Scientist: One histidine in a loop of the target, bis(5'-adenosyl)-triphosphatase, is touched by both ends of our helical minibinder. The target sequence is: MAAEQALRGVLQFGSHVIPRAQVFLLTPLSFAFTNRKPILPGHVLVATRRPVERFQDLSTEEVGDLFHCAHRVAPVISRIFGGTSLTISVQDGPDAGQTVKQVHVHIIPRRPGDFQRNDDIYHELEEHDSGVGSSEEGKFRSHKEMTDEAARLAVYFPDPH

The starting binder is: MTLEEIMAQWDETEKEFMEAAREELANDPELTEEQKQKILQKLKDELKIRKDTARKNYNGSSY

Structure prediction before any mutation:
Amino acid sequence: MAAEQALRGVLQFGSHVIPRAQVFLLTPLSFAFTNRKPILPGHVLVATRRPVERFQDLSTEEVGDLFHCAHRVAPVISRIFGGTSLTISVQDGPDAGQTVKQVHVHIIPRRPGDFQRNDDIYHELEEHDSGVGSSEEGKFRSHKEMTDEAARLAVYFPDPH
Amino acid sequence: MTLEEIMAQWDETEKEFMEAAREELANDPELTEEQKQKILQKLKDELKIRKDTARKNYNGSSY
């Protein structure tokens, strides 16, 4: 039914409800959305629709759909934000830095000199999910900024989802 | 964000979703009033399940 199908647009990420306007790609089992606190310009997230905490608890179909979604997103992010490389990572479990209890993939466009050392980004990822040591309140983007970015990105995914 | 603030976002999402659903169903000539109310209750119940799951998953994290 049309109303039940509309529930597919009400998306959860951990404890958060993600406004549909911040989502730029929906797939059967996953969604891609803009980041409130990007580590670098173009840092986006791809999450499973089901609020599954651990990677090992995804079904085969969910794993496939999640990384197919990420694979579609990655080149668009790289092109739009001028990345020469990408960091694509999953923090699985608290000892790996997971604080949002839902499987998600970080896609982060990289450029020469973005950090002093290439591996410094993993320190930032650990702080990103936790909010601790993150620091300045002024680093959070507004709803409008997140919506505008999602609208820019959505143009590159013309299939309706 | 605090748990209270997050739950308020879920409440607003439910309010907006249910209003849109009521409007769409009001325009459907093939459904009886009883059928419309069952659909609306089913949607409300599903949103409540999601909100309850979100509350359980709260740990102060941000995205």

How do they meet?

Colleague: The structures are models, and every effect on binding is calculated rather than measured. That histidine is the target's His16, contacted by binder Ile6, Trp10, Ser61 and Tyr63. The binder's two helices also cover the target's N-terminal helix around Leu7. Each variant mutates the best binder so far, the parent, and is compared with it.

Scientist: Does E24M with S61D tend to improve or spoil binding?

Colleague: Neither, by prediction, so the parent stays. Met24 lies against target Ala2 and Ala3, where glutamate only grazed Ala2. Asp61 still hydrogen-bonds to target His16 but gives up serine's packing on Thr99 and Val100. A gain and a loss may cancel.

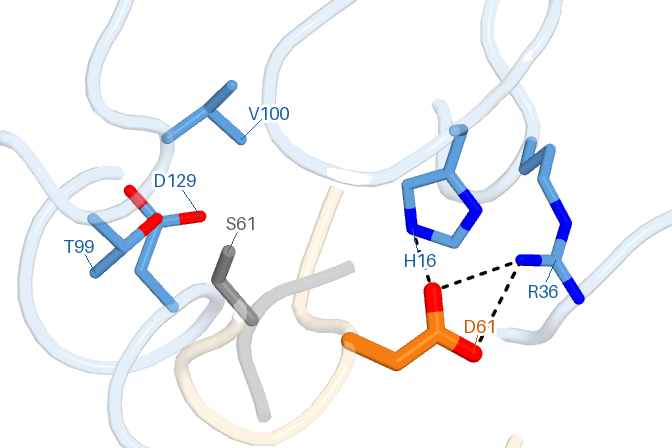
S61D near target His16, Thr99 and Val100, with the old side chain gray, the new one orange and target residues blue. Dashes in these pictures mark polar contacts in a single prediction; the text goes by what most predictions agree on, which may be fewer bonds.

Scientist: Does A54G with S61A strengthen the binder's hold?

Colleague: No, predicted binding gets far weaker, with no reliable pose. Ala54, in the second helix, rested on target Ser15; glycine removes that methyl and may loosen the helix. Ala61 lacks serine's hydroxyl beside target Thr99 and Val100. Either could be responsible.

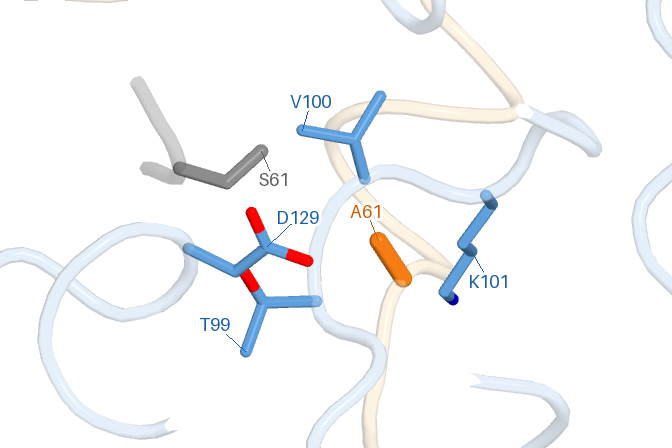
S61A laid onto the parent's pose, near target Thr99 and Val100.

Scientist: Does the I6E, Y58L variant hold on more tightly?

Colleague: Seemingly not; its predicted grip loosens and its placement is uncertain. Ile6 in the first helix covered target Ser15 and His16, and Tyr58 in the tail also met Ser15. Adding a charge and removing a ring probably leaves that loop less well covered.

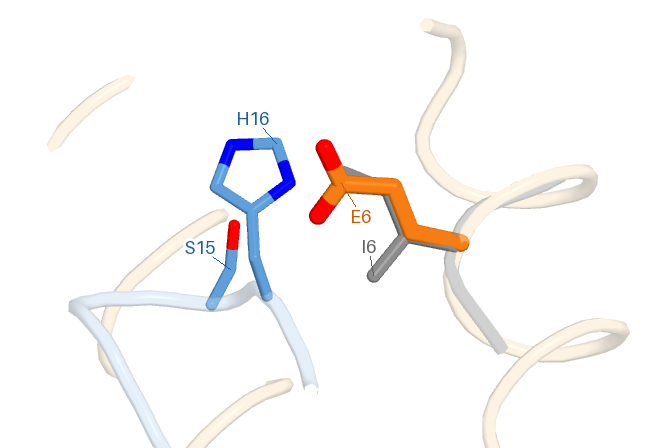
I6E laid onto the parent's pose, beside target Ser15 and His16.

Scientist: Tell me whether I6A with L47S helps or harms binding.

Colleague: It is predicted to harm it badly, leaving no dependable pose. Alanine has less reach toward target Ser15 and His16, and serine replaces a leucine that lay on target Leu7 and Val10. Both strip away hydrophobic surface.

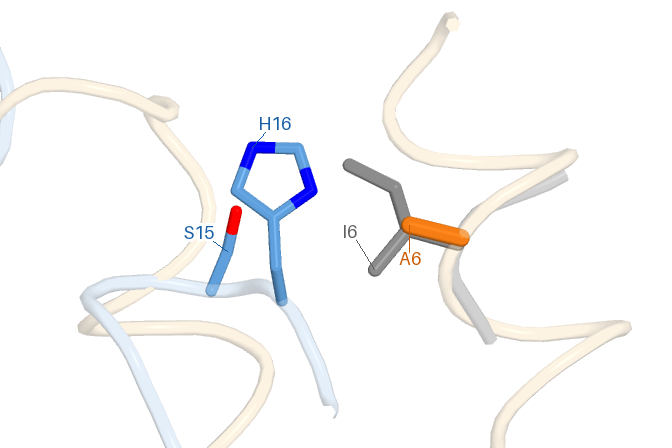
I6A laid onto the parent's pose, beside target Ser15 and His16.

Scientist: Does L43F with R50H strengthen the hold?

Colleague: Yes, predicted binding strengthens, and this becomes the parent. In the second helix, Phe43 keeps leucine's contacts with target Ala3, Glu4 and Leu7 and also reaches Met1. Arg50 hydrogen-bonded to the target backbone at Leu7 and Val10; His50 instead packs on Val10 and bonds to Gln12. The rings may fit this surface better, though I cannot divide the credit.

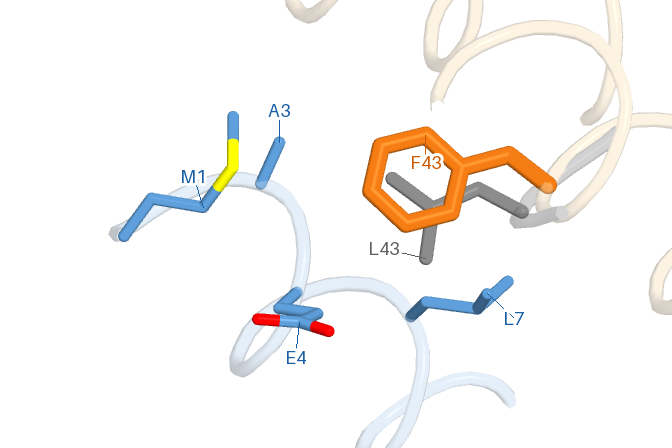
L43F beside target Met1, Ala3, Glu4 and Leu7.

Scientist: Is the grip tighter with W10A and S62Q?

Colleague: Seemingly not; it is far looser in the model, which finds no convincing pose. Binder Trp10 spanned target Val10, Gln12, His16 and Val17 and hydrogen-bonded to the Ser15 backbone. Alanine can do little of that. Ser62 in the tail only brushed the target, so I suspect the lost tryptophan.

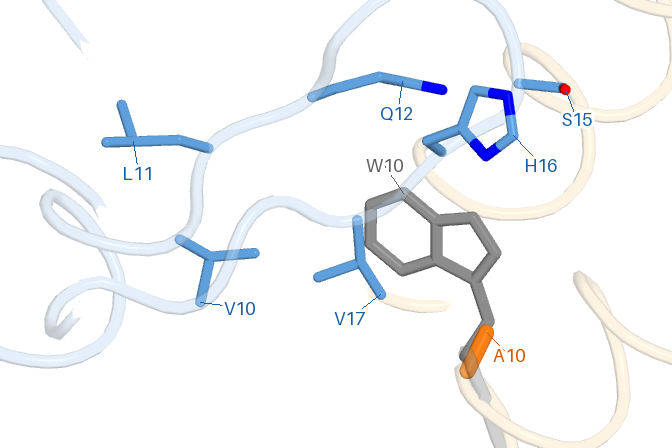
W10A laid onto the parent's pose, near target Val10, Gln12, Ser15, His16 and Val17.

Scientist: Would G60Y with S62N improve binding or spoil it?

Colleague: The prediction is that it spoils it severely, with no trustworthy pose. Neither original tail residue made firm contact, so lost contacts don't explain this. Perhaps the tail needs glycine's flexibility to seat binder Tyr63.

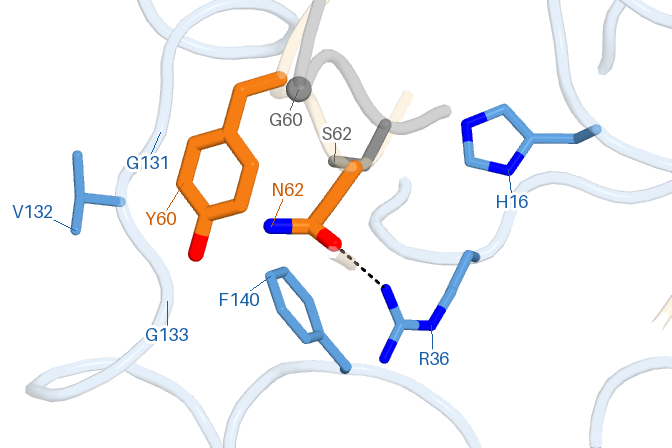
G60Y and S62N near target His16, Arg36 and Phe140.

Scientist: Does F43L with S61E make the hold stronger?

Colleague: No, predicted binding gets weaker. Leu43 touches only target Leu7, losing Met1, Ala3 and Glu4. Glu61 keeps the bond to target His16, adds bonds to Ser15 and trades Thr99 for Val100. The lost coverage of the target helix may outweigh those polar additions.

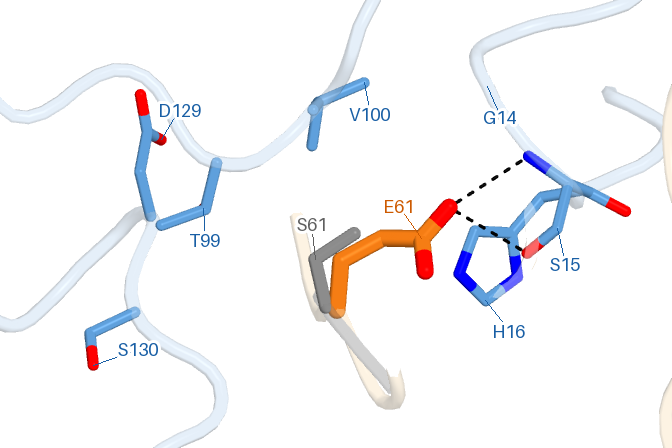
S61E near target Ser15, His16, Thr99 and Val100.

Scientist: Does the K42E, K56Y variant hold more tightly?

Colleague: Seemingly not; its predicted grip is much looser, and no pose is convincing. Lys42 in the second helix formed a salt bridge with target Glu4, which glutamate would probably repel. Lys56 scarcely met target Lys101, but the tyrosine could contribute too.

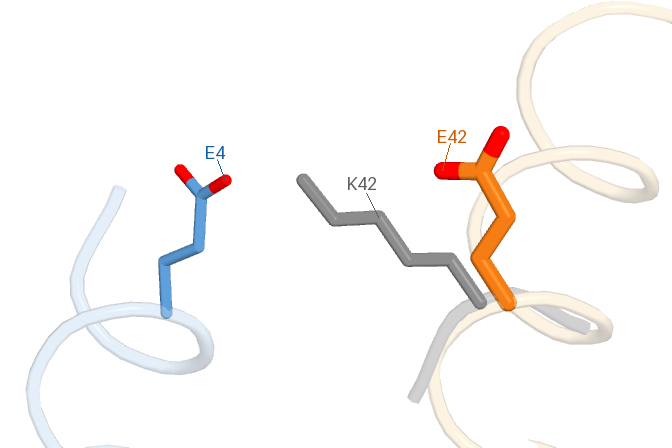
K42E laid onto the parent's pose, beside target Glu4.

Scientist: Is F17A with S62E likely to improve or spoil binding?

Colleague: It is predicted to improve it, making a new parent. Glu62 turns serine's glancing contacts into a salt bridge with target Arg36 and packing on Phe140. Ala17, in the first helix, gives up phenylalanine's contacts with target Ala3, Ala6 and Leu7, while binder Thr13 and Leu47 now meet target Val10. The charge pair, the repacking or both could help.

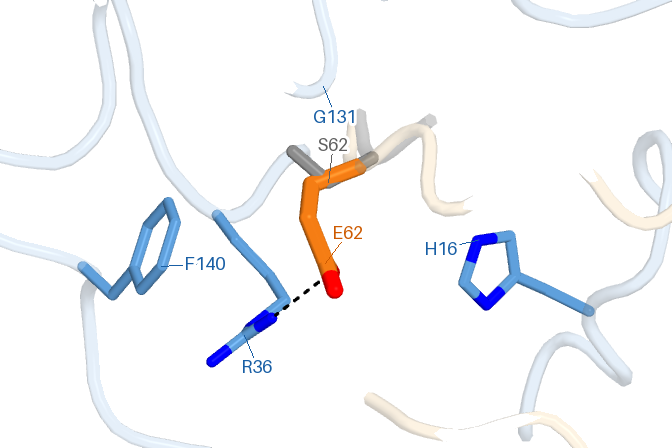
S62E near target His16, Arg36 and Phe140.

Scientist: Does E46F with E62Y strengthen binding?

Colleague: No, it is computed to be far weaker, without a settled pose. Tyrosine cannot form the salt bridge to target Arg36, and phenylalanine replaces a second-helix glutamate that lay against target Leu7. Either ring might crowd its surroundings.

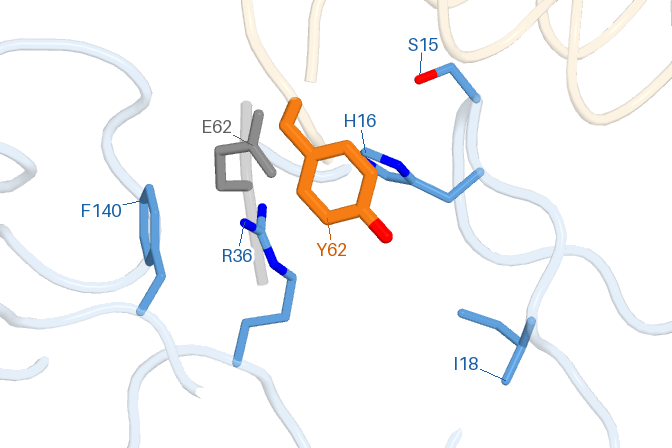
E62Y laid onto the parent's pose, near target His16, Arg36 and Phe140.

Scientist: Do F43K and N57G tighten the grip?

Colleague: Seemingly not; the modelled grip loosens greatly and the pose is unreliable. Lysine puts a charge where phenylalanine covered target Ala3, Glu4 and Leu7, a mostly nonpolar patch. Glycine removes Asn57's contacts with target Gly14 and Lys101 and may fray the second helix's end.

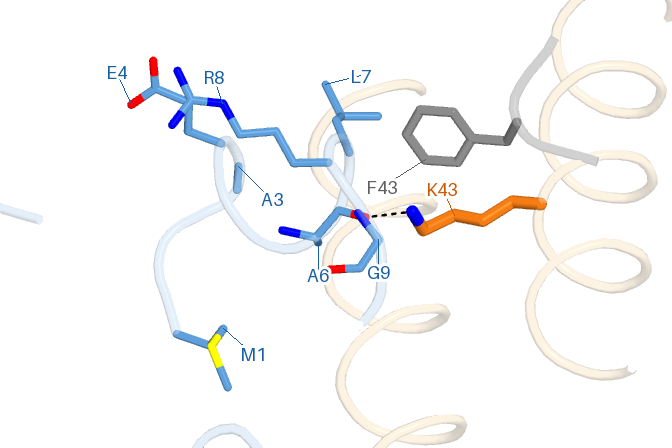
F43K near target Ala3, Glu4 and Leu7.

Scientist: Does T13V with E62S tend to help or hurt?

Colleague: It seems to do neither in the predictions, so the parent stays. Val13 in the first helix touches target Val10 and Val17, as threonine did. Ser62 loses the bridge to target Arg36, while binder Ala20 and Glu24 gain contacts at the target's N-terminus. So that bridge looks dispensable, or its loss is offset.

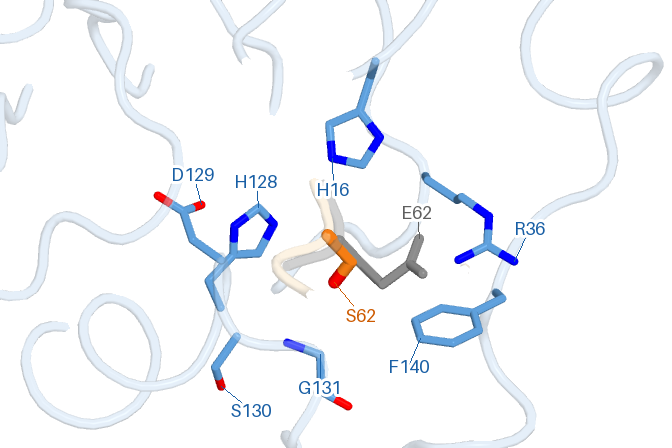
E62S near target His16, Arg36 and Phe140.

Scientist: Does A17I with L47M strengthen the hold?

Colleague: Yes, predicted binding strengthens, and both carry forward. Ile17 packs against target Ala6 and Leu7, where alanine only skimmed Val10. Met47 keeps target Leu7 but loses Val10. Binder Glu24 also gains hydrogen bonds to the target backbone at Ala2 and Ala3. The pair plausibly seats the helices more snugly.

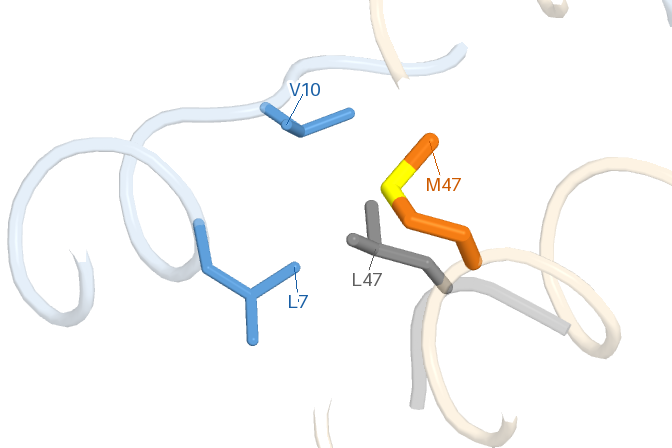
L47M beside target Leu7 and Val10.

Scientist: Does the L25R, E62Q variant hold on more tightly?

Colleague: Seemingly not; its predicted grip loosens. Arginine hardly reaches target Met1, on which the first helix's Leu25 rested. Gln62 keeps a hydrogen bond to target Arg36 but loses the charge pairing and Phe140. Since serine was tolerated there, the lost leucine may matter.

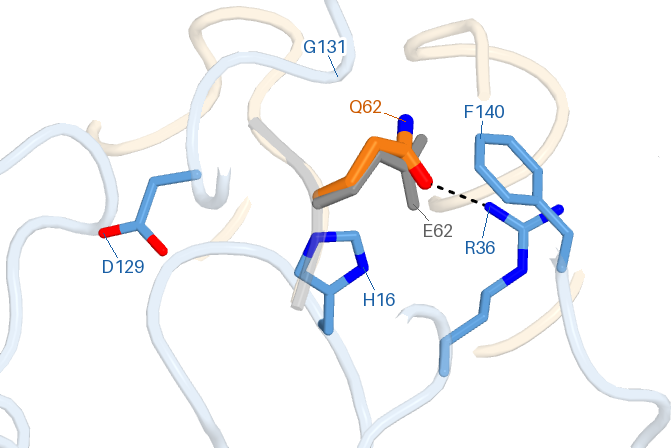
E62Q near target Arg36 and Phe140.

Scientist: Tell me whether I6V with K15R improves or spoils binding.

Colleague: Neither is predicted, and the parent stands. Val6 keeps target Ser15 but loses His16, so a shorter branched side chain seems adequate. Binder position 15 has no lasting target contact with either residue.

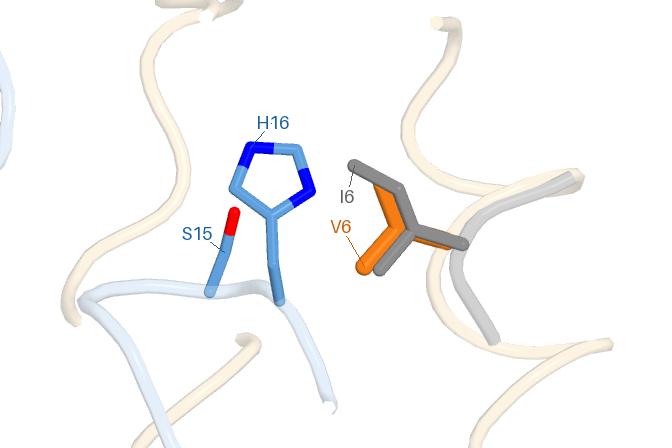
I6V beside target Ser15 and His16.

Scientist: Does K15R with D28N strengthen binding?

Colleague: No, predicted binding stays roughly where it was, and neither is kept. Neither position, in the first helix or the following loop, engages the target steadily before or after, which probably explains it.

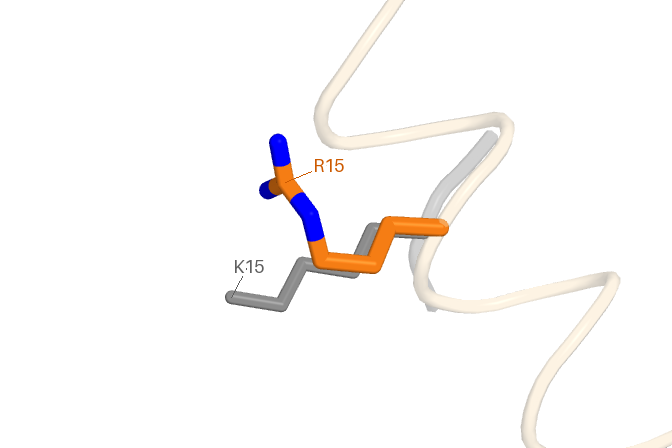
K15R, with no target residue close enough to be drawn.

Scientist: Is the hold tighter with I17Y and T53I?

Colleague: Seemingly not; the predicted grip loosens. Tyr17 keeps target Ala6 but swaps Leu7 for Val10, while Ile53 in the second helix retains threonine's contacts with target Gln12 and Pro51. Binder Glu24 and Leu25 lose target Met1, so the bulky ring may shift the first helix.

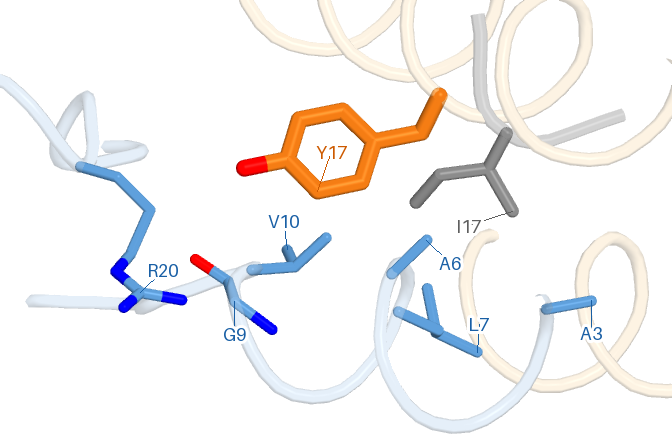
I17Y near target Ala6, Leu7 and Val10.

Scientist: Which design comes out best overall?

Colleague: The one carrying F17I, L43F, L47M, R50H and S62E. It has a confidently modelled interface and is predicted to bind far better than the start. Its sequence is: MTLEEIMAQWDETEKEIMEAAREELANDPELTEEQKQKILQKFKDEMKIHKDTARKNYNGSEY

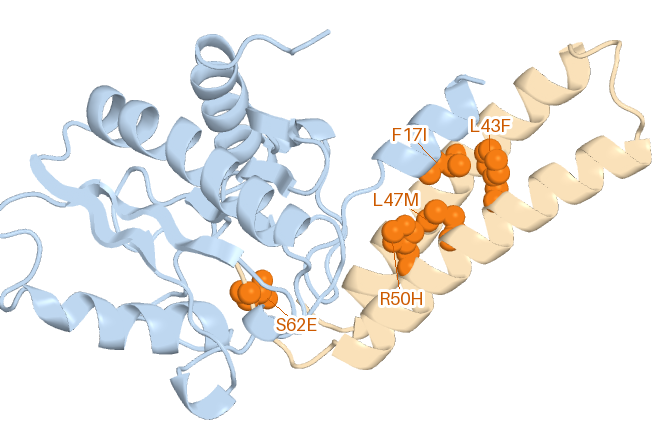
The final complex, target pale blue and binder pale orange, with side chains that differ from the start as orange spheres.

Scientist: What does this target want from a binder?

Colleague: The predictions favor hydrophobic cover on the target's N-terminal helix, from binder Phe43, Ile17, Met47 and Leu25, with Glu24 bonding to its backbone. Along the target loop from Val10 to Val17, they favor binder Trp10, His50 and a branched hydrophobic residue at 6. In the tail, Gly60 and Ser61 lead to Glu62, which pairs with target Arg36 but may be optional. Binder Tyr63, never varied, nestles among target Phe13, Ile18, Phe33 and Leu45 and hydrogen-bonds to Gln22.

Mutations came in pairs, so individual blame is tentative. Still, the predictions argue against shrinking binder Trp10 or Phe43, putting charge on the nonpolar contacts, facing target Glu4 with an acid, adding glycine to the second helix, or placing tyrosine at binder positions 17, 60 or 62.